# Mutations in a nanobody against a universal stress protein from Clytia hemisphaerica

The target is universal stress protein MSMEG_3950/MSMEI_3859-like isoform X1, from Clytia hemisphaerica, and the binder is a nanobody.

Target sequence: MVATEKLNLFCVDGSDICAKAFEWYCSNLHRDGDTIGLVHVYQTPVVPVPLGAGDNMIYDAGLYDQLLQDAFKTSQHILAKYKSKCTDLNIKHEEFFQHMNDSVGHTICSIAHEKDAKNIIMGQRGLGVVRRTLLGSTSDYVVHHSHLPTIIIPHKE

Starting nanobody sequence: QVQLQESGGGLVQAGGSLRLSCAASGSDFSRLSFDWDRQAPGKQRELVATIDTEGSTNYADSVKGRFTISRDNAKNTVYLQMNSLKPEDTAVYYCNALELISPGLYQLYWGQGTQVTVSS

Co-folded model of the target and the binder:
């Protein structure tokens, strides 16, 4: 039996800002028994279509496979850091990576619904001096479109 | 929920052989692809070998011809046969699995690692 009563989705990247938001969530909001769904959104480089080739032909399958494996390894490396922290804190966790669909915000919403997440947690992005309270484009999208409780963790750096 | 447990590591003389095992439980083994990574002290983790759901394999250049990855779907186990071992093969070896959940969405499963030490 799977004991995932409340899955809280946390979208991660390689930034220190994200890492600090994660630490704050774990220390202040995480409830025993809940599961953190750690997600990294990846994008593969565009592979050029050969001149004169049909619309459906992949120009270089070997190059595409290499670029895809590189993207997977980047996602795995980022997720490994957060997984290690969860393990050290004895927090239930699952790790996912998802190919970007339209935008990072749209992709987060799609995963949250597919996995039946109860909450979405994310850090605040784009803190410039003039726009410290302005949500980043990803956070703004998720707040408006997820239709799930969304927790935005600000940072003061 | 997939769980992975490595075994078979240890101390071996250069030129010797070891077989690592990675036992998987908690999901349909046939839907998982696997890799073996390794990490030596002070070095970055590097890919060693992969095996997909169809049994197709790939190897890092440093191990081609010496290491063989295989899977036994009946025993829910992946193996890494390591022959002609060299001191530079000394590392912690990790088994990892990928499960395709839906188009573009993968779930990762992690092993704990097993130490391989090759003495001169």
């Amino acid at each position: 039996m799977v004991a995932t009563e409340k899955l809280n989705l946390f979208c991660v990247d390689g930034s220190d800002i994200c890492a600090k938001a994660f630490e704050w969530y774990c220390s202040n909001l995480h409830r025993d028994g809940d599961t953190i769904g750690l997600v990294h959104v990846y994008q593969t480089p565009v592979v050029p279509v050969p001149l004169g080739a049909g619309d459906n032909m992949i120009y270089d399958a070997g190059l595409y496979d290499q670029l895809l494996q590189d993207a997977f390894k980047t996602s795995q490396h980022i997720l490994a850091k957060y997984k290690s922290k969860c393990t050290d804190l004895n927090i239930k966790h699952e790790e996912f990576f998802q190919h970007m669909n339209d935008s990072v915000g749209h992709t987060i919403c799609s995963i949250a619904h597919e996995k039946d997440a109860k909450n979405i947690i994310m850090g605040q992005r784009g803190l410039g001096v003039v726009r410290r309270t302005l949500l980043g484009s990803t956070s703004d999208y998720v707040v408006h479109h997820s239709h799930l409780p969304t927790i935005i963790i600000p940072h003061k750096e | 929920q997939v769980q992975l447990q490595e075994s078979g590591g240890g101390l071996v003389q250069a030129g010797g052989s070891l077989r690592l095992s990675c036992a998987a439980s908690g999901s349909d083994f046939s839907r998982l692809s696997f890799d073996w990574d390794r990490q030596a002290p002070g070095k970055q983790r590097e890919l060693v070998a992969t095996i997909d759901t169809e049994g197709s394999t790939n190897y890092a250049d440093s191990v081609k011809g010496r290491f063989t990855i295989s899977r036994d779907n009946a025993k829910n186990t992946v193996y890494l046969q390591m022959n002609s071992l060299k001191p530079e093969d000394t590392a912690v070896y990790y088994c990892n699995a990928l499960e395709l959940i839906s188009p573009g969405l993968y779930q990762l499963y992690w092993g704990q690692g097993t130490q391989v030490t090759v003495s001169s």

All structures here are computed models, and whether each change helps, harms or leaves binding alone is likewise a computed judgement, not a laboratory measurement.

## I101L + P103V + G104Q

These three mutations fall in CDR3, the nanobody's third binding loop, and the mutant is much less likely to bind, by the model. The starting design remains the working design. In it, binder I101 grazes target E114 and K115, P103 brushes Q98, and G104 shares a backbone-to-backbone hydrogen bond with H99. In the mutant, L101 lies against F96, V103 gains a backbone hydrogen bond to Q98, and Q104 keeps the H99 bond while its side chain rests on H99. Nearby, binder L105 trades F96 for I111, and W110 loses its packing against E95. These modest exchanges do not explain so large a loss.

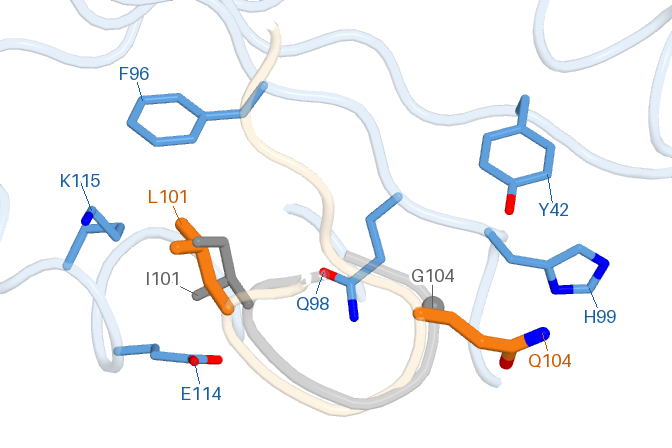
Close-up of G104Q and I101L, old side chains in gray, new ones in orange and target residues in blue, including F96, H99, E114 and K115. In every panel, a dashed line is a polar contact in that particular model; only those that persist from model to model count as bonds in the text.

## S102P + G104R + L108Y

For this CDR3 mutant, the predicted effect is strongly negative, and the working design is unchanged. Before mutation, S102 hydrogen-bonds to target E114 and G104 pairs with the backbone of H99. L108 nestles among Q76, L79, E95 and F97 and shares a backbone-to-backbone hydrogen bond with E95. The model finds no reliable arrangement for the mutant, so its new contacts cannot be read. One likely contributor is proline at 102, whose side chain cannot replace serine's hydrogen bond to E114, but the three mutations are not separated.

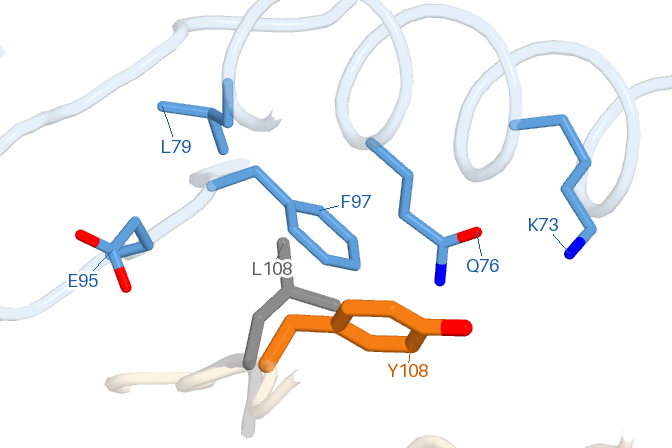
Close-up of L108Y, with the mutant laid onto the earlier design's pose, near target residues Q76, L79, E95 and F97.

## L98K + Y106L + L108W

Again in CDR3, this mutant comes out far behind in the prediction and is not carried forward. In the working design, L98 sits against target F97. Y106 covers F72 and F97 and shares a backbone-to-backbone hydrogen bond with F97, while L108 occupies its site by Q76, L79, E95 and F97. No trustworthy pose emerges for the mutant. Lysine puts a positive charge where leucine met the aromatic F97, which may be unfavorable, though the other two changes could matter as much.

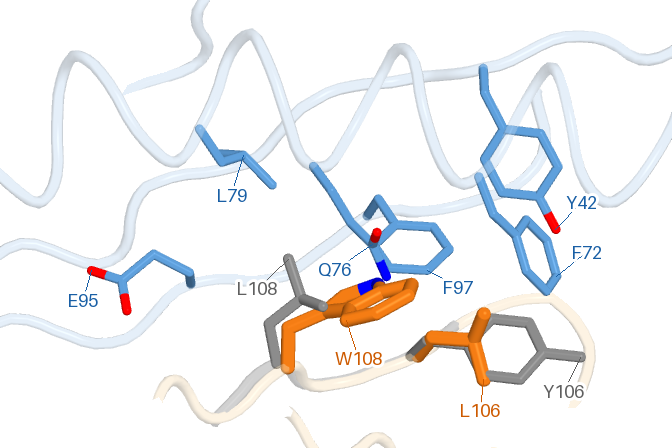
Close-up of L108W and Y106L, with the mutant laid onto the earlier design's pose, near target residues F72, L79, E95 and F97.

## S102M + P103N

This pair of neighboring CDR3 mutations gives a predicted loss, plain but not among the largest. The working design keeps S102 and P103. S102 starts with a hydrogen bond to target E114; M102 instead packs against S110 and E114. P103 only skims Q98, whereas N103 makes a backbone hydrogen bond to it, and binder L105 picks up I111. The mutant therefore gains contacts yet falls behind. A probable reason is that methionine's mostly nonpolar side chain is a poor substitute for serine's hydrogen bond beside an acidic residue.

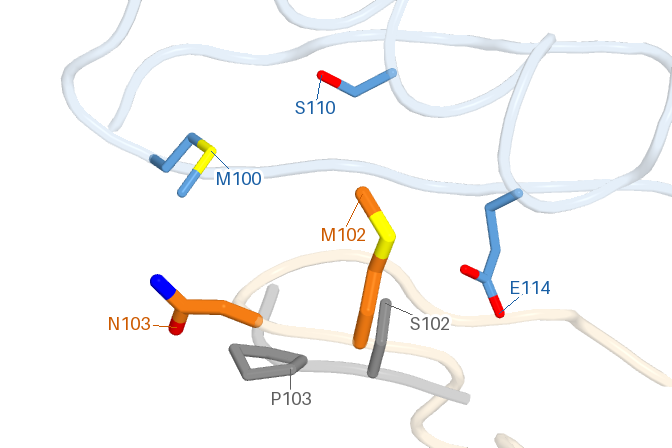
Close-up of S102M and P103N, with target residues M100, S110 and E114.

## D35Y + P103H + L108H

Here one mutation lies in CDR1, the first binding loop, and two in CDR3. The mutant is expected to be a much weaker binder, so none of them is kept. D35 lightly touches target Q76 and P103 lightly touches Q98, while L108 is the well-anchored member of the trio, set among Q76, L79, E95 and F97. The mutant has no dependable modelled pose. Histidine is more polar than leucine and may suit the nonpolar surfaces of L79 and F97 less well, but the trial cannot assign the loss to position 108 alone.

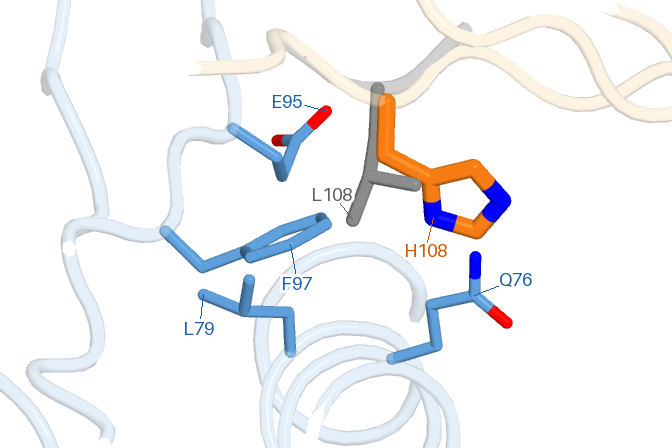
Close-up of L108H, with the mutant laid onto the earlier design's pose, near target residues Q76, L79, E95 and F97.

## L105I + L108Q

A large predicted loss follows from this CDR3 pair, and both leucines stay in the working design. L105 packs against target F96 and Q98, two residues along from L108 in its setting of Q76, L79, E95 and F97. The model does not settle on a believable complex for the mutant. L105I is a conservative swap between nonpolar side chains of equal size; L108Q places a polar amide near L79 and F97, making it the more obvious suspect, though not a proven one.

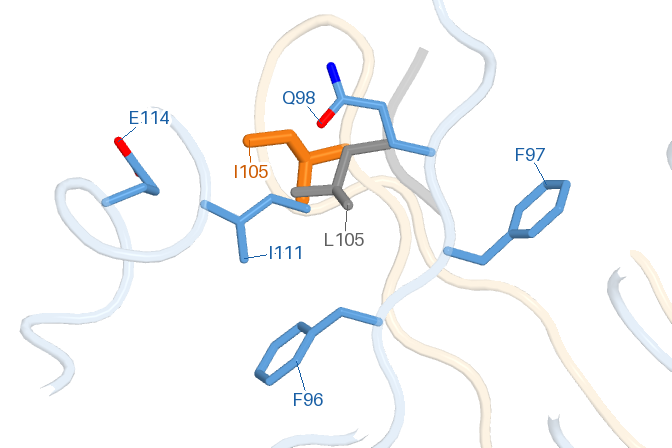
Close-up of L105I, with target residues F96, F97, Q98, I111 and E114.

## D35N + G104P + L108V

By the model, this mutant is far less likely to bind, and the starting sequence still stands. D35, in CDR1, merely grazes target Q76. In CDR3, G104 bonds through its backbone to H99, and L108 fills its place near Q76, L79, E95 and F97. No reliable pose is available to show what replaces these contacts. Valine remains nonpolar, so polarity at 108 cannot account for the result. Proline's rigidity in place of flexible glycine is one possible cause, entangled with the other changes.

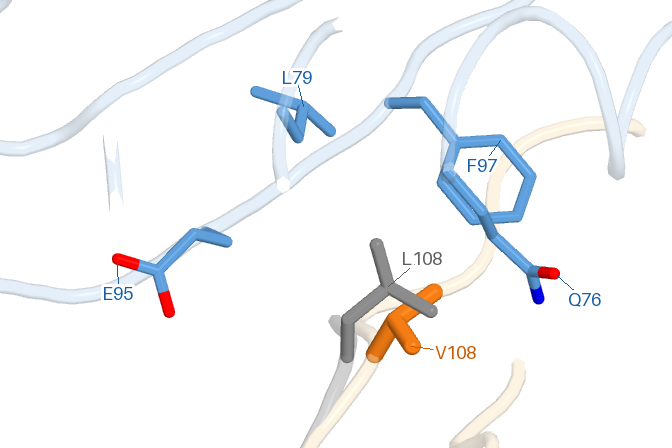
Close-up of L108V, with the mutant laid onto the earlier design's pose, near target residues Q76, L79, E95 and F97.

## L98I + L100E + S102R

This CDR3 mutant comes out ahead in the prediction, and all three mutations enter the working design. S102 has a single hydrogen bond to target E114. R102 packs against E114, forms a salt bridge with it and hydrogen-bonds to Q98. I98 rests on F72 rather than F97, and position 100 has no lasting target contact before or after. There are costs: G104 loses its backbone bond with H99, and L105 exchanges F96 and Q98 for I111. Binder I101 now reaches F96. The positive arginine facing negative E114 plausibly outweighs those losses, although the trial does not isolate it.

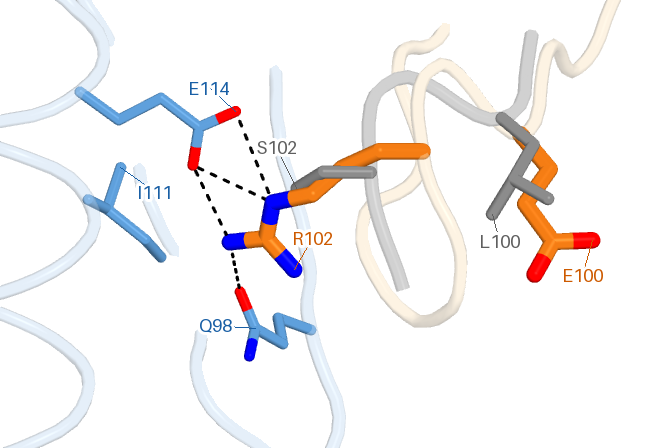
Close-up of S102R and L100E, with target residues Q98, I111 and E114.

## L105H + Q107N

With both mutations in CDR3, the mutant is predicted to bind much more weakly, and the working design keeps L105 and Q107. At this stage L105 lies against target I111 and Q107 against F96. The mutant's pose is too uncertain to give new contacts. Histidine is more polar than leucine and so may be a poorer partner for the nonpolar I111, while asparagine is shorter than glutamine; the trial does not reveal which change matters more.

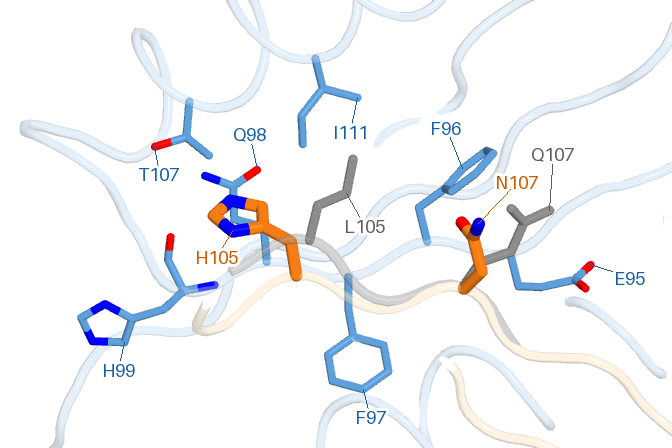
Close-up of L105H and Q107N, with the mutant laid onto the earlier design's pose, near target residues F96, Q98 and I111.

## L105I + Y106F + L108N

The predicted effect of these three CDR3 mutations is strongly negative, and none is retained. L105 contacts target I111, Y106 covers F72 and F97 while bonding to the F97 backbone, and L108 still sits by Q76, L79, E95 and F97. Once more the model gives no pose worth interpreting. The first two mutations preserve nonpolar or aromatic character. L108N puts a polar side chain beside L79 and F97, which may be the most disruptive of the three.

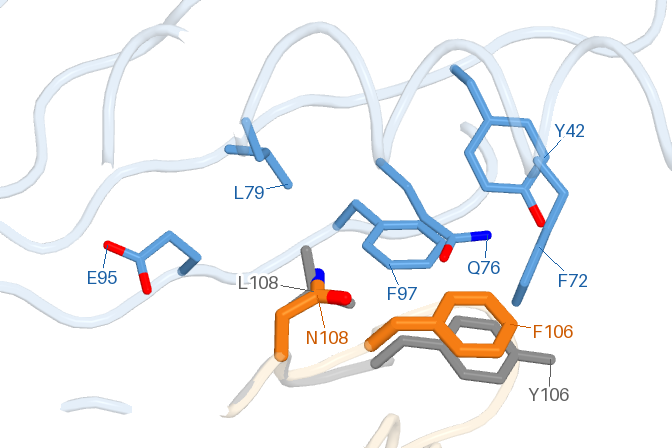
Close-up of L108N and Y106F, with the mutant laid onto the earlier design's pose, near target residues F72, L79, E95 and F97.

## D35L + L108F

This mutant, with one mutation in CDR1 and one in CDR3, falls behind in the prediction by a plain margin. D35 and L108 remain. L35 only skims target Q76, just as D35 does. F108 retains Q76, L79 and F97, adds S75, and preserves the backbone-to-backbone bond with E95, losing only its packing against that residue. Elsewhere, binder D37 gains a hydrogen bond to Q76, and W110 also reaches Q76. The contacts are nearly all kept or improved, so they do not explain the loss.

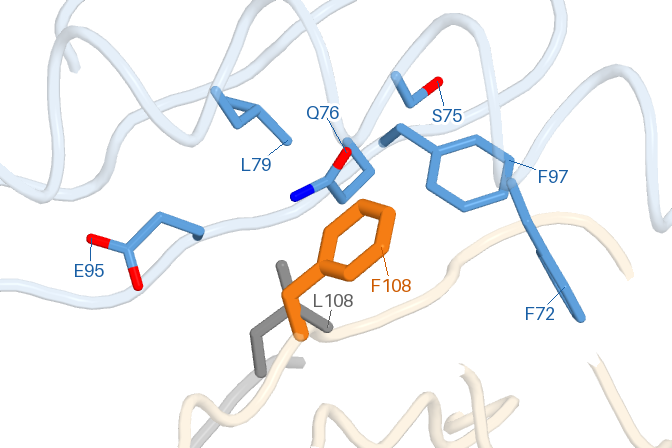
Close-up of L108F, with target residues S75, Q76, L79, E95 and F97.

## D35S + I98F + L108K

A plain predicted loss also results here, from one CDR1 and two CDR3 mutations, and the working design does not change. S35 lacks even the light touch on target Q76. F98 covers both F72 and F97, where I98 has only F72, but Y106 lets go of F72. K108 hydrogen-bonds to Q76 and keeps its backbone bond with E95, yet gives up its packing against L79 and F97. Binder L47, I101 and R102 gain contacts with F72, K115 and S110 respectively. A likely drawback is lysine's charge in a largely nonpolar site.

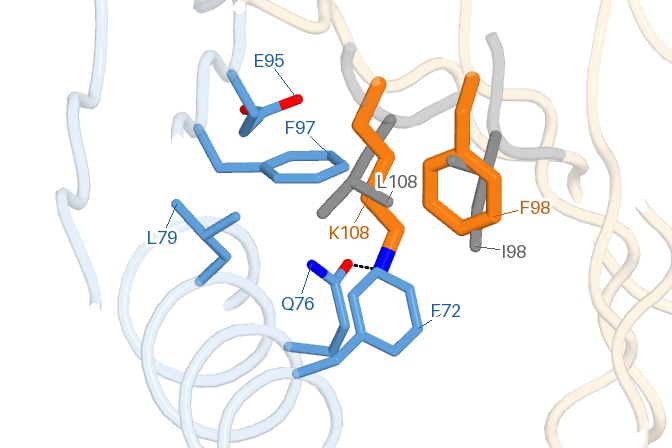
Close-up of L108K and I98F, with target residues F72, Q76, L79, E95 and F97.

## D28I + I101E + Q107R

This mutant is more likely to bind, by the model, and its three mutations join the working design. Position 28, in CDR1, has no lasting contact with the target either way. In CDR3, I101 packs against target F96, while E101 forms a salt bridge with K115. Q107 also lies on F96; R107 keeps that contact, adds packing against E94 and forms a salt bridge with it. Each new CDR3 charge meets its opposite on the target, a reasonable explanation for the gain, though the separate contributions are unknown.

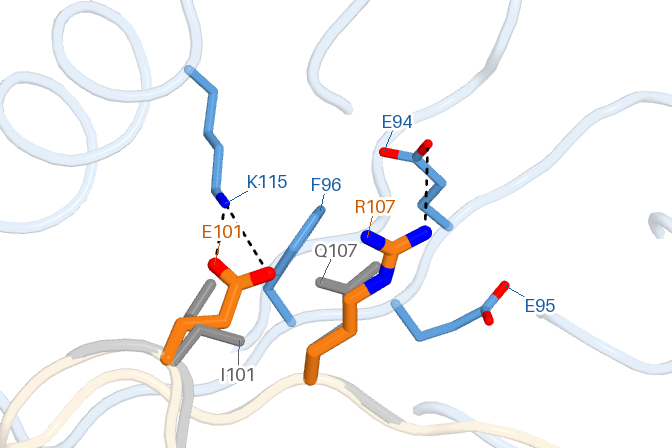
Close-up of Q107R and I101E, with target residues E94, E95, F96 and K115.

## N58Q + E101F + G104Q

The outcome is a large predicted loss, so E101 and the other two residues are kept. Position 58, in CDR2, the second binding loop, makes no steady contact before or after. In CDR3, F101 packs against target F96 and K115 but cannot maintain the salt bridge to K115. G104 starts with only light touches on F97, Q98 and H99; Q104 packs against H99 and forms a backbone-to-backbone hydrogen bond with it. Binder L105 also gains Q98. Losing the charge pair at K115 probably hurts, but G104Q may contribute as well.

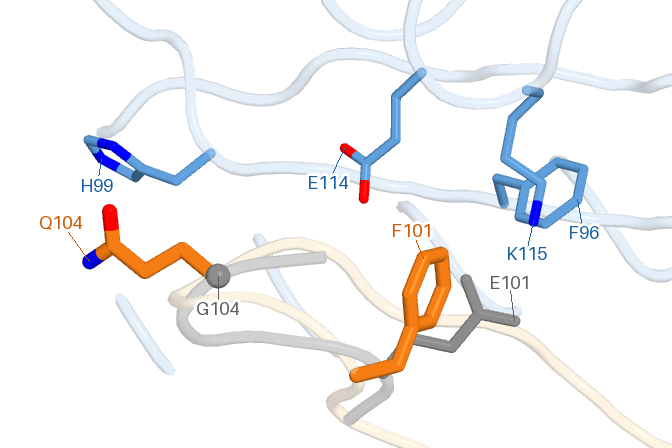
Close-up of G104Q and E101F, with target residues F96, H99, E114 and K115.

## T50L + L105Y + Y106N

Expected to be a far weaker binder, this mutant leaves the working design as it was. The model places the nanobody differently on the target, so the contacts reflect a shift of the whole binder as well as the mutations. L50, in CDR2, gains packing against target H77 and A80. In CDR3, Y105 loses L105's contact with I111, and N106 touches T74 instead of covering F72 and F97 and bonding to the F97 backbone. Asparagine has no aromatic ring to offer those phenylalanines, a plausible part of the loss.

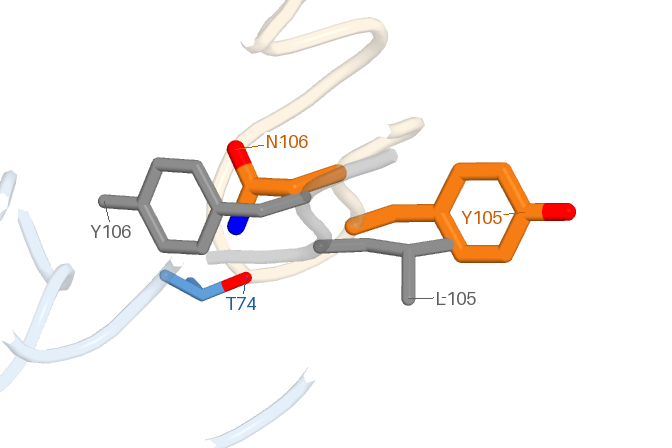
Close-up of Y106N and L105Y, with the old binder laid onto the new pose, near target residue T74.

## P103G + L108I

This CDR3 pair yields a predicted gain, and both mutations are carried forward. Position 103 has no lasting target contact as proline or as glycine. I108 keeps L108's packing against target Q76, L79 and F97 and its backbone-to-backbone bond with E95, losing only the packing against E95. Binder D37, in the framework that supports the loops, gains a hydrogen bond to H77. Isoleucine preserves the nonpolar character that suits L79 and F97, but the small contact changes do not show which mutation brings the improvement.

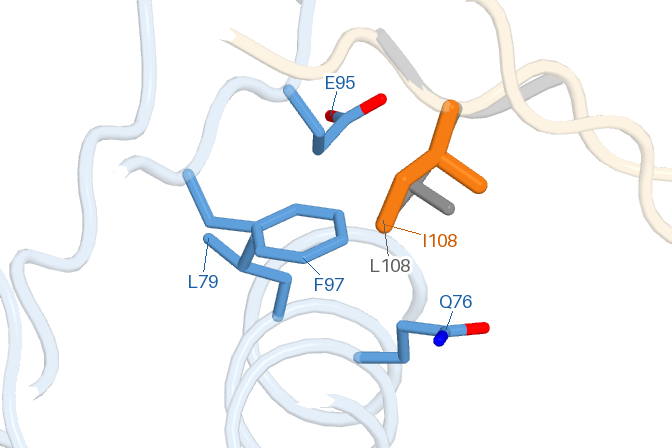
Close-up of L108I, with target residues Q76, L79, E95 and F97.

## R102N + R107M + I108R

All three mutations are in CDR3, and the mutant is much less likely to bind, by the model; the working design stands. Before the change, R102 forms a salt bridge with target E114 and hydrogen-bonds to Q98, R107 forms a salt bridge with E94, and I108 packs against Q76, L79 and F97. The mutant lacks a reliable modelled pose. Neither asparagine nor methionine carries the positive charge needed for the two salt bridges, a likely source of loss, while I108R adds a charge near nonpolar residues.

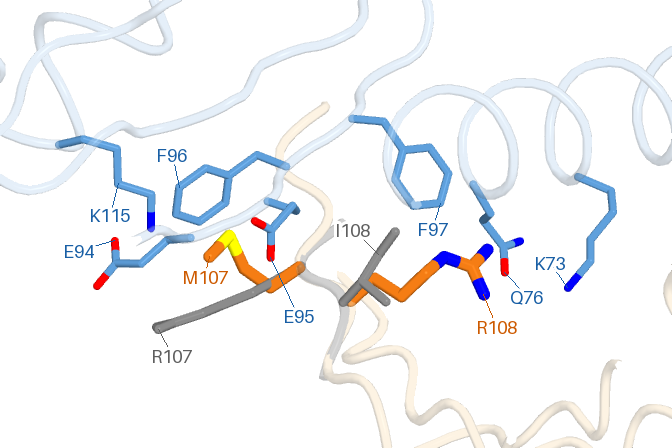
Close-up of I108R and R107M, with the mutant laid onto the earlier design's pose, near target residues E94, E95, F96 and F97.

## G104M + I108K

This last CDR3 mutant falls far behind in the prediction, and neither mutation is adopted. M104 packs against target H99 and gains a backbone-to-backbone hydrogen bond with it, where G104 makes only light contacts. K108 keeps Q76, adding a hydrogen bond, and retains the E95 backbone bond, but loses L79 and F97. Framework residues suffer too: D37 loses its hydrogen bond to H77, and R45 its packing against H77 and A80. Lysine's charge is again a likely poor match for the nonpolar part of this site.

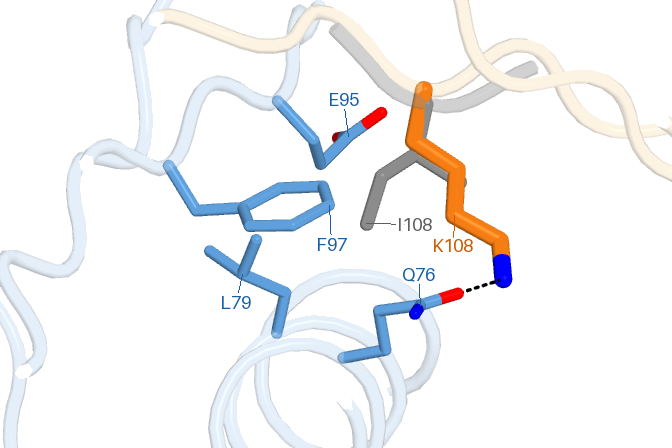
Close-up of I108K, with target residues Q76, L79, E95 and F97.

## The final design

The best design overall is the one reached with P103G + L108I. It combines D28I, L98I, L100E, I101E, S102R, P103G, Q107R and L108I, and has a large predicted gain over the start.

Final nanobody sequence: QVQLQESGGGLVQAGGSLRLSCAASGSIFSRLSFDWDRQAPGKQRELVATIDTEGSTNYADSVKGRFTISRDNAKNTVYLQMNSLKPEDTAVYYCNAIEEERGGLYRIYWGQGTQVTVSS

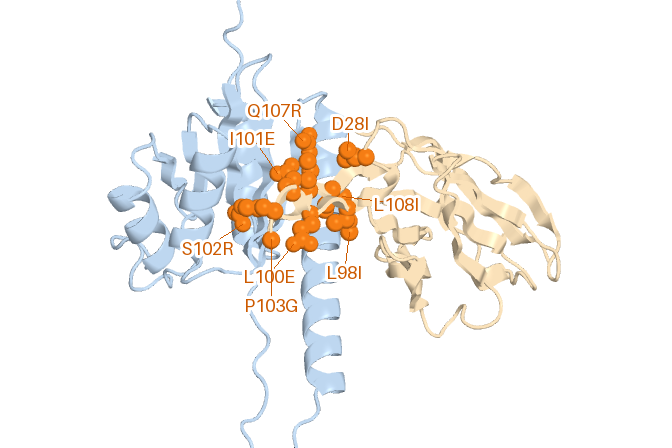
The whole final complex, with the target in pale blue, the binder in pale orange and the side chains that differ from the start shown as orange spheres.

## What this target wants from a binder

The predictions favor a CDR3 that alternates nonpolar packing with well-placed charge. Position 108 carries much of the nonpolar contact, beside target Q76, L79 and F97. Leucine serves there and isoleucine accompanies a gain, while every polar, charged or aromatic replacement tried accompanies a loss. Valine does too, so being nonpolar may not be enough, though each of these changes came with others.

Y106 belongs against F72 and F97: leucine, phenylalanine and asparagine all appear in losing mutants. At 98, isoleucine is favored over lysine or phenylalanine, and at 105 leucine outlasts isoleucine, histidine and tyrosine, again only in combinations.

Charge should answer charge. Arginine at 102 faces E114, arginine at 107 faces E94, and glutamate at 101 faces K115; mutants that remove these charges fare much worse in the prediction. In the final model, D35 and D37 also form salt bridges with K73. That supports keeping both acids, although D35 was never changed alone and D37 was not tested.

Position 104 is best left as glycine on this evidence: glutamine, arginine, proline and methionine all accompany large losses, even where contacts with H99 increase. Framework W110, which packs against L79, A80, K83 and E95 and hydrogen-bonds to E95, was never mutated, so its importance is inferred from the model alone. The broader caution is that extra contacts do not guarantee a better prediction; what they replace, and the character of the surface they meet, matter too.